Engineer: The target is a thioesterase domain-containing protein: MDGFKTRRVIRLKETDGAGVIFFVNYFAFAHETYELFMEEIGYSLGRIIQQESFLLPIVHAESDYHRMLKLEDSITIVLNVSRIGRTSFTVVYDYFLEDEELAATVKTVHVCVDKTTLKKRPIPEELRQALEEYEKA

The starting minibinder is: GTYKRIEIDLDPYVKDGKKVADVTVRFWIERGGEPAKEYTYHYKDLLAAEILAAVLEAAELAENN

A model of the two together, with the target as the first chain:
């Protein structure tokens, strides 16, 4: 599997009383993976907040569930960039079980905005090029 | 029920000098072999700190509906 990867094991705190993952944690895991990815490509969220003139807020998130994740399941989360527009990009997170079965998919749409006005602006060229390295058709 | 799909749409803007967002949350929940049913909830003028709580409230409403 191509893409940026993280691995984790489902822990009790991420589940309901029966050991099935609570849905909010799919988004939490995606966001953690996104933070690590952005750091890897040189645009950590700390750098963006403290040093850049732009922000990348999420304007859309969606998730599709195919198989329940349960306590002690081991998963690999694979991040790919599925579309890069002029002012926005889409990130796809595929959640694979150890047998490579796809358990869930999360997608987020990020929009590049001016930090002060929140008006849309073009993705900076250096950032665009870094995102393109992970683009999957 | 079983969640099949969730969508969250956020429309950020500035209001009275504060960064806020309008948020729409949609849930598709499957129950007892019936086709998944859609539940939609709208929230206006949320501060960033309010968004998670709103999504959790919406989920509770959808599960009890």
């Amino acid at each position: 599997m191509d893409g940026f990867k993280t691995r984790r094991v489902i822990r009790l705190k991420e589940t309901d009383g029966a050991g099935v993952i609570f849905f909010v944690n799919y988004f939490a895991f995606a966001h953690e993976t996104y933070e690590l990815f952005m750091e890897e490509i040189g645009y950590s969220l700390g750098r963006i907040i403290q040093q850049e003139s732009f922000l990348l807020p999420i304007v859309h998130a969606e998730s599709d569930y195919h198989r329940m994740l349960k306590l002690e399941d081991s998963i690999t989360i694979v991040l790919n960039v599925s579309r890069i527009g002029r002012t926005s990009f889409t990130v796809v997170y595929d959640y694979f079980l150890e047998d490579e079965e796809l358990a869930a998919t999360v997608k987020t749409v990020h929009v590049c905005v001016d930090k002060t006005t929140l008006k849309k602006r073009p993705i900076p060229e250096e950032l665009r090029q870094a995102l393109e390295e992970y683009e999957k058709a | 029920g079983t969640y099949k799909r969730i969508e969250i749409d956020l429309d950020p803007y500035v209001k009275d000098g504060k960064k806020v967002a309008d948020v729409t949350v949609r849930f598709w929940i499957e129950r007892g072999g019936e086709p998944a049913k859609e539940y939609t909830y709208h929230y206006k003028d949320l501060l960033a700190a309010e968004i998670l709580a709103a999504v959790l409230e919406a989920a509770e409403l959808a599960e009890n509906n």

Analyst: All structures and binding outcomes here are predictions, with no experiments behind them.

Engineer: Following Ile6Val/Tyr41Phe/Ala48Asp, how does the binder compare with the starting design?

Analyst: In the binder's first strand, Ile6 contacts target Phe23, Phe27 and Tyr65. Its third-strand Tyr41 and helical Ala48 have no stable target partners. Predicted binding improves, making this the best design so far. Val6 keeps the aromatic contacts, Asp48 reaches target Leu55 and Lys115, and binder Arg31 gains a salt bridge to target Asp64. An acid beside lysine may help, though no mutation is tested alone.

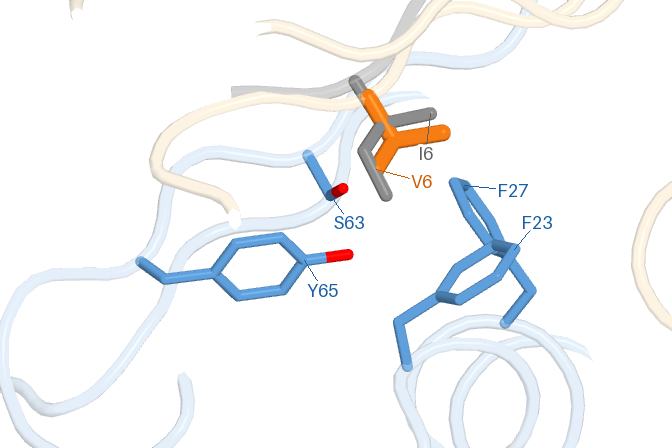
Ile6Val beside target Phe23, Phe27 and Tyr65, with the old side chain gray, the new orange and target residues blue. In every panel, a dashed line is a polar contact in that particular model; the text follows the consensus of the predictions, so the two can differ.

Engineer: Building on that, is Leu10Met/Ala53Thr/Glu63Ala beneficial, detrimental or neutral?

Analyst: First-strand Leu10 pairs with target Val59. In the helix, Ala53 makes no lasting contact, while Glu63 lies against target Phe22, Phe23 and Val24, hydrogen-bonding to the backbone there. The prediction is detrimental. Met10 adds target Ile58 and His60, but neither Thr53 nor Ala63 engages. Losing the helix's hold on that patch probably hurts.

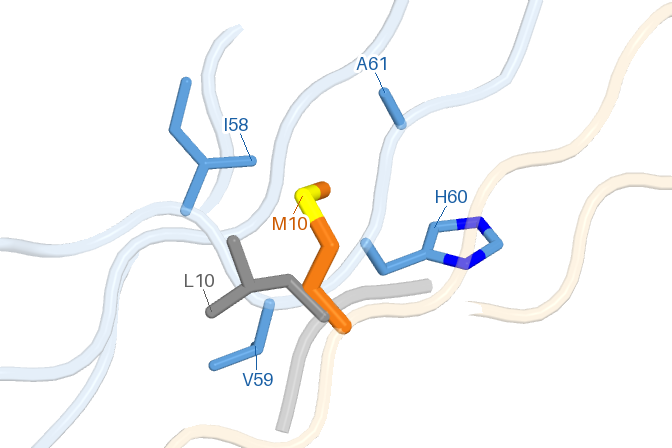
Leu10Met beside target Ile58, Val59 and His60.

Engineer: Does Lys4Tyr/Glu7Tyr/Arg31Trp weaken the binder?

Analyst: In the first strand, Lys4 pairs with target Tyr65, and Glu7 touches target His60 near the like-charged Glu62. Binder loop residue Arg31 bonds to target Asp64, Tyr65 and His66. Yes, predicted binding is far weaker. Both tyrosines find contacts, but Trp31 does not, and binder Arg5 leaves target Glu62. The lost salt bridges may outweigh the added packing.

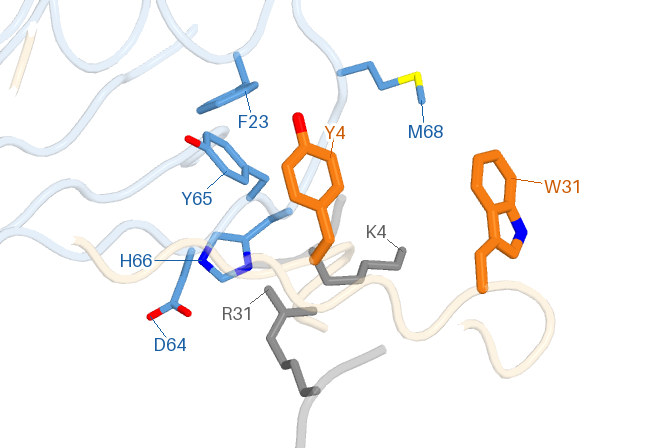
Lys4Tyr/Arg31Trp with target Phe23, Asp64, Tyr65 and His66.

Engineer: How does Val6His/Ile8Arg/Ala59Tyr compare with the best design so far?

Analyst: The strand's Val6 and Ile8 both touch target Phe27, which helical Ala59 only grazes. This candidate is expected to bind far worse. It has no reliable placement, so its contacts are unknown. Polar and bulky groups plausibly disrupt the hydrophobic face.

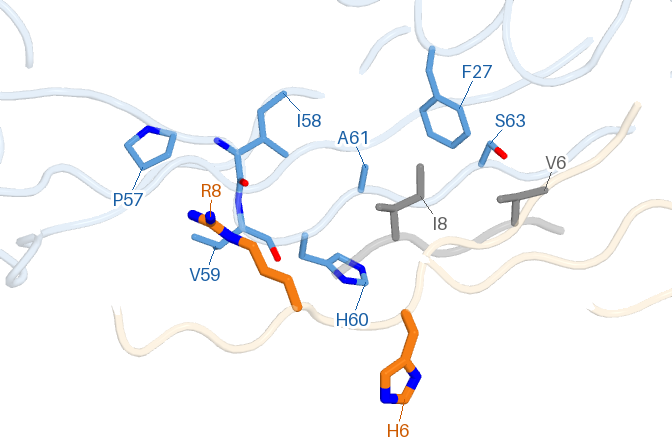
Val6His/Ile8Arg laid onto the earlier design's pose, with target Phe27, Ala61 and Ser63.

Engineer: Which label fits Thr2Tyr/Leu10Met/Glu63His: beneficial, detrimental or neutral?

Analyst: Thr2, in the binder's opening loop, has no stable partner. Leu10 meets target Val59, and Glu63 covers target Phe22, Phe23 and Val24. The computed effect is beneficial, and this becomes the best design so far. Tyr2 hydrogen-bonds to target Asp16 and rests on Val20 and Met68. Met10 and His63 preserve the earlier packing, although position 63 loses its hydrogen bonds. The new tyrosine anchor is a plausible contributor, but it is not isolated.

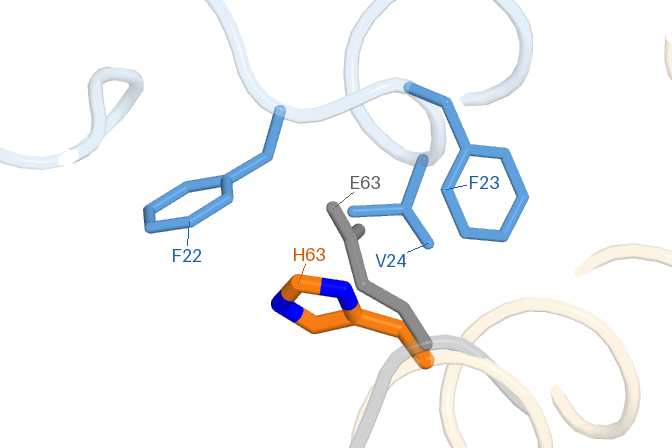
Glu63His beside target Phe22, Phe23 and Val24.

Engineer: Does adding Tyr3Ser/Val55Leu/Ala59Leu make that design weaker?

Analyst: Loop residue Tyr3 touches target Phe23. In the helix, Val55 meets target Ile58, and Ala59 skims target Phe23 and Val24. Yes, it is predicted to be weaker. Both leucines gain contacts and Ser3 bonds to the target backbone, but Tyr2 loses target Asp16 and Val20. A disturbed opening loop may cost more than the helix gains.

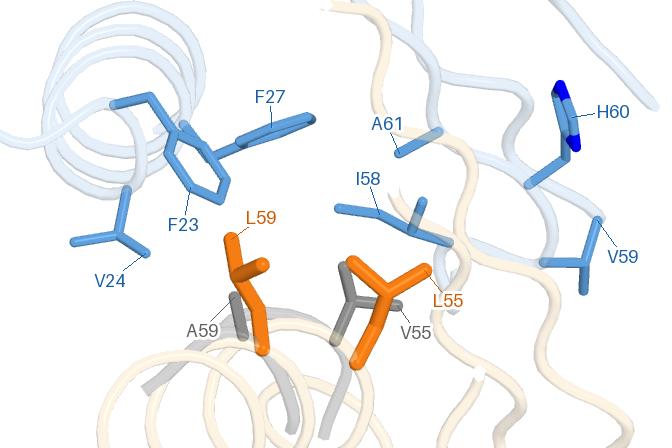
Val55Leu/Ala59Leu with target Val24, Phe27, Ile58 and Ala61.

Engineer: Following Lys4Met/Asp9Val/Met10Val, how does binding compare?

Analyst: These first-strand residues hydrogen-bond to target Tyr65, His60 and Val59, respectively. Modelled binding is far worse. Positions 4 and 10 retain their backbone pairing, but Val9 loses the bond to target His60, the binder shifts, and its Tyr2 anchor loosens. The aspartate may help align the strand.

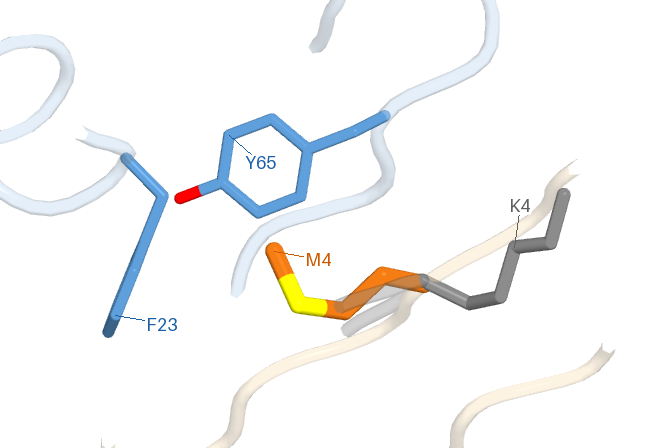
Lys4Met beside target Phe23 and Tyr65.

Engineer: Is Arg5His/Val6Thr/Ile8Val beneficial, detrimental or neutral?

Analyst: On the same strand, Arg5 forms salt bridges with target Glu62 and Asp64, while Val6 and Ile8 cover target Phe27. It is predicted to be strongly detrimental. His5 and Thr6 add hydrogen bonds, but the bridges disappear, and neither Thr6 nor Val8 holds that ring. The new bonds seem a poor exchange for charge pairing and hydrophobic burial.

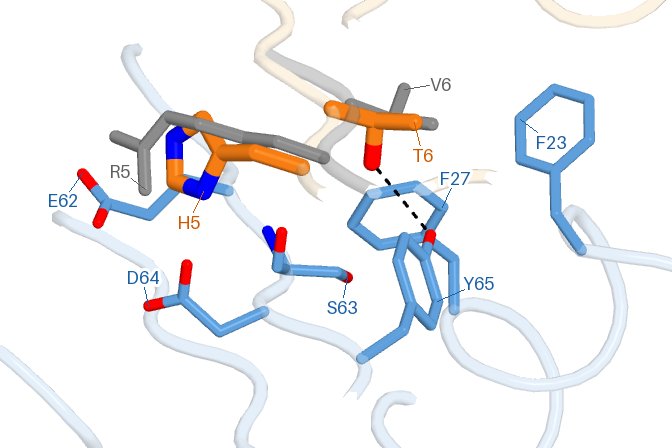
Arg5His/Val6Thr with target Phe27, Glu62, Asp64 and Tyr65.

Engineer: Does Arg5Lys/Lys19Tyr/Leu56Ala weaken binding?

Analyst: Binder Arg5 bridges those two acids, second-strand Lys19 contacts target Lys115 and Leu118, and helical Leu56 sits against target Phe27 and His31. Yes, greatly, in the prediction. Tyr19 keeps its partners, but Lys5 and Ala56 hardly reach the target, and the pose moves. Positive charge alone may not replace arginine's broad bonding group, and alanine probably leaves a gap.

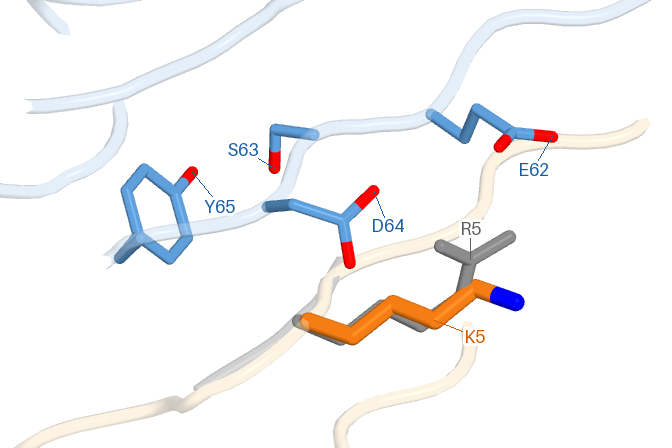
Arg5Lys beside target Glu62 and Asp64.

Engineer: How does Pro12Met/Val55Phe/Glu60Trp compare with the best design so far?

Analyst: First-strand Pro12 brushes target Pro57, Val59 and Leu118. Helical Val55 and Glu60 touch target Ile58 and Val24, respectively. Predicted binding is comparable, so the mutations are not kept. Met12 packs more fully, Trp60 keeps its partner, and Phe55 adds target Phe27, His31 and Ala61. Binder Leu56 loses target His31, so the extra bulk may partly just redistribute packing.

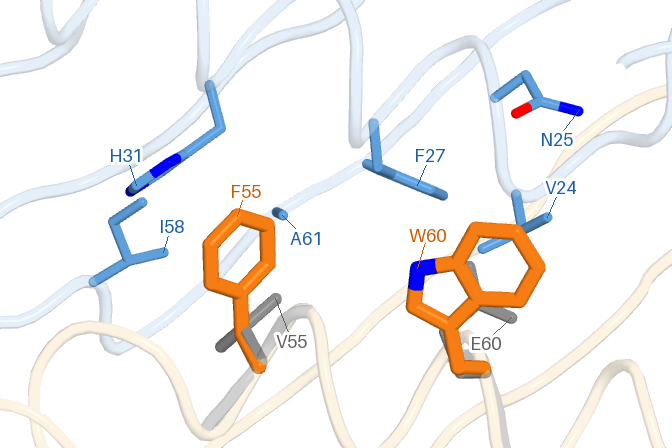
Val55Phe/Glu60Trp with target Val24, Phe27, His31 and Ile58.

Engineer: What label would you give Pro12Met/Asp48Tyr/Ala59Arg?

Analyst: Binder Pro12 and Ala59 make only glancing contacts, while Asp48 meets target Leu55 and Lys115. The computed effect is strongly detrimental. Met12 reaches target Pro57 and Arg59 meets target Phe22 and Phe23, but Tyr48 loses the aspartate's partners. Removing an acid near lysine and crowding a charge onto a hydrophobic patch could both hurt.

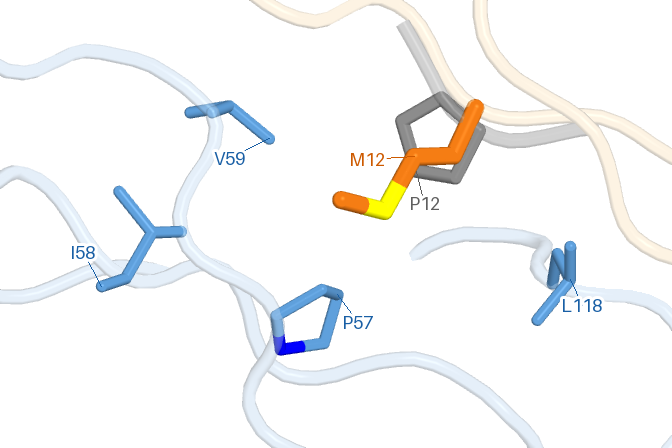
Pro12Met beside target Pro57, Val59 and Leu118.

Engineer: Is the binder weaker with Leu52Gln/Val55Ile/Leu56Ala?

Analyst: All three are helical. Leu52 contacts target Ile49 and Pro57, Val55 meets target Ile58, and Leu56 covers target Phe27 and His31. Yes, it is expected to be much weaker. Gln52 gains a bond to the target backbone and Ile55 stays packed, but Ala56 disengages. Both candidates containing Leu56Ala fare badly, suggesting that the leucine's reach matters.

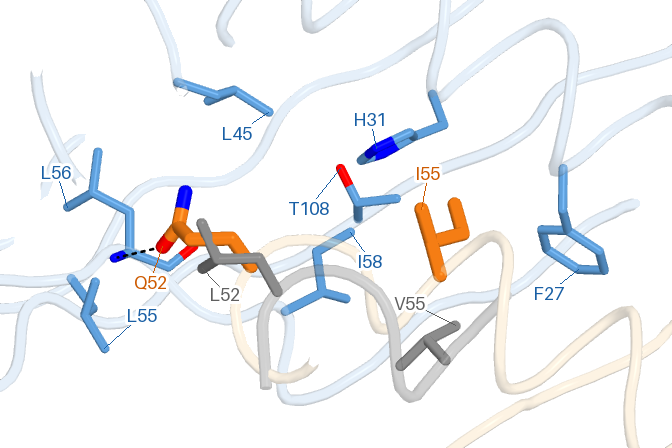
Leu52Gln/Val55Ile with target Phe27, Leu55, Leu56 and Ile58.

Engineer: Following Ile8Val/Met10Glu/Glu60Ser, how does the binder compare?

Analyst: The original side chains rest on target Phe27, Val59 and Val24, respectively. Predicted binding is far worse. Val8 and Glu10 keep their backbone bonds, but all three packing contacts vanish. Strand pairing apparently needs support from the side chains.

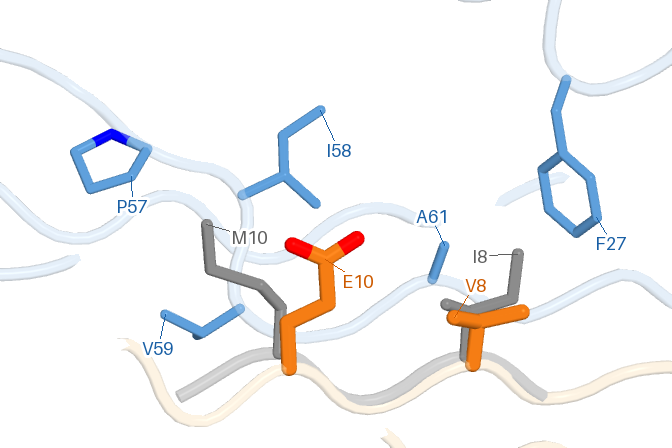
Ile8Val/Met10Glu with target Phe27, Val59 and Ala61.

Engineer: Is Val6Thr/Met10Arg/Asp48Pro beneficial, detrimental or neutral?

Analyst: Val6 sits among the target's aromatic rings, Met10 meets target Val59, and Asp48 touches target Leu55 and Lys115. It is strongly detrimental in the model. Thr6 and Arg10 keep their partners, but Pro48 loses contact and binder Tyr2 slips. Proline removes the charge and may alter the helix, while threonine's hydroxyl may suit the aromatic patch poorly.

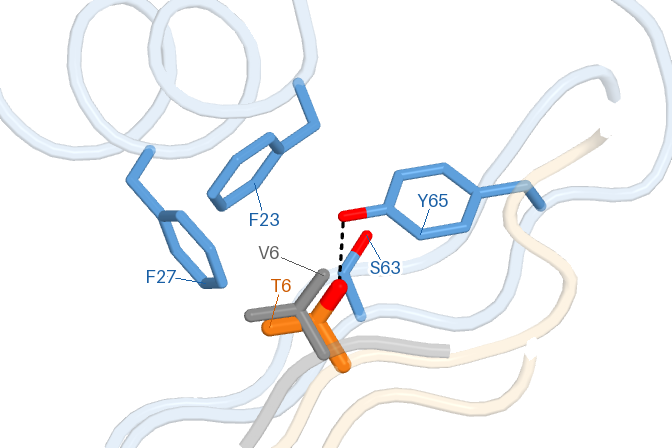
Val6Thr beside target Phe23, Phe27 and Tyr65.

Engineer: Does Tyr2Lys/Arg31Phe/Ile51Leu make it weaker?

Analyst: Tyr2 holds target Asp16, Val20 and Met68, Arg31 bonds to target Asp64 and Tyr65, and helical Ile51 touches target Pro57 and Leu118. Yes, computed binding is far weaker. Lys2 finds no stable partner, Phe31 touches the acid without a salt bridge, and Leu51 keeps only target Leu118. Weakening both loop anchors probably contributes.

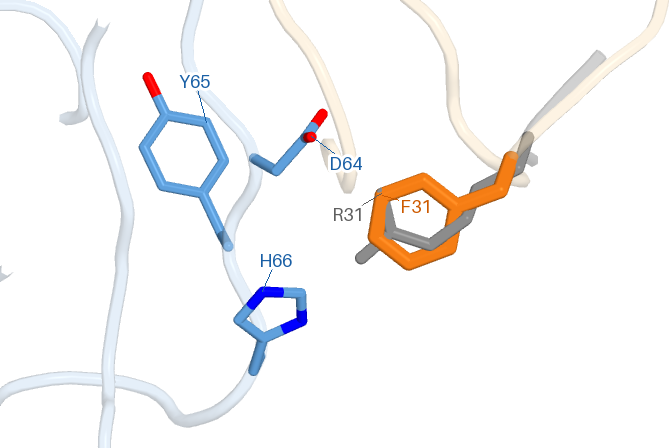
Arg31Phe beside target Asp64, Tyr65 and His66.

Engineer: How does Glu7Arg/Ala49Trp/Ala59Leu compare with the best design so far?

Analyst: All three make only faint contact: strand residue Glu7 around target His60, and the helical alanines near target Ile49 and Phe23. It is predicted to bind far worse. Arg7 reaches target His60 and Trp49 meets target His31, but Leu59 has no partner. The binder shifts, losing contacts from its Tyr2 and Arg5. The larger helix residues may not fit the earlier arrangement.

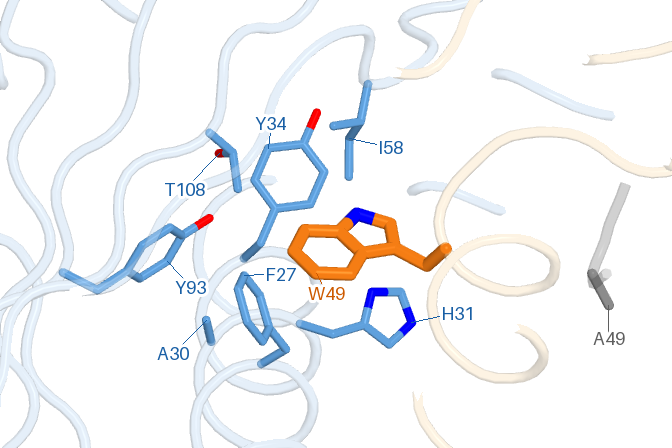
Ala49Trp with target Phe27, His31 and Tyr34, the old binder laid onto the new pose.

Engineer: Which design is best overall?

Analyst: The one carrying Thr2Tyr/Ile6Val/Leu10Met/Tyr41Phe/Ala48Asp/Glu63His. Its interface is confidently modelled, and its predicted binding is far better than the starting design's.

Its sequence is: GYYKRVEIDMDPYVKDGKKVADVTVRFWIERGGEPAKEYTFHYKDLLDAEILAAVLEAAELAHNN

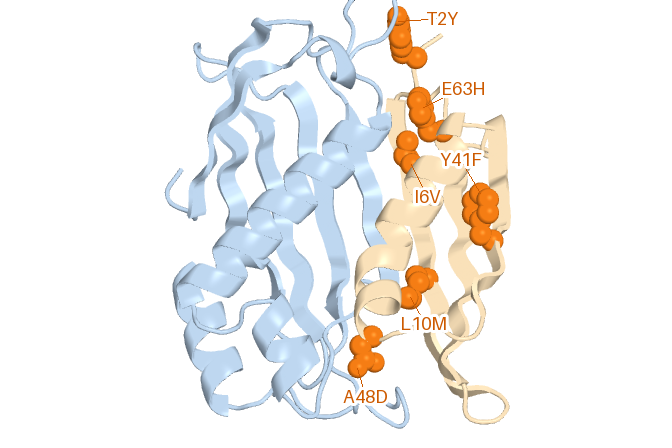
The whole final complex, with the target pale blue, the binder pale orange and side chains that differ from the start as orange spheres.

Engineer: What does this target want from a binder?

Analyst: The mutations come in groups, so individual preferences are inferences. The predictions favor a strand whose positions 4, 6, 8 and 10 pair with the backbone of target Tyr65, Ser63, Ala61 and Val59. Nonpolar side chains support it: valine or isoleucine at 6, isoleucine at 8, and methionine or leucine at 10.

Around that strand, they favor arginines at 5 and 31 for the target's Glu62 and Asp64 patch, aspartates at 9 and 48 for target His60 and Lys115, and tyrosine at 2 for target Asp16, Val20 and Met68. The helix does best with hydrophobic residues at 51, 52, 55 and 56, a small residue at 59, and enough reach at 63 to cover target Phe22, Phe23 and Val24.

They argue against polar groups at 6 and 8, charges at 10, shorter side chains at 8 and 56, and added bulk that gains local contacts while dislodging the binder's existing anchors.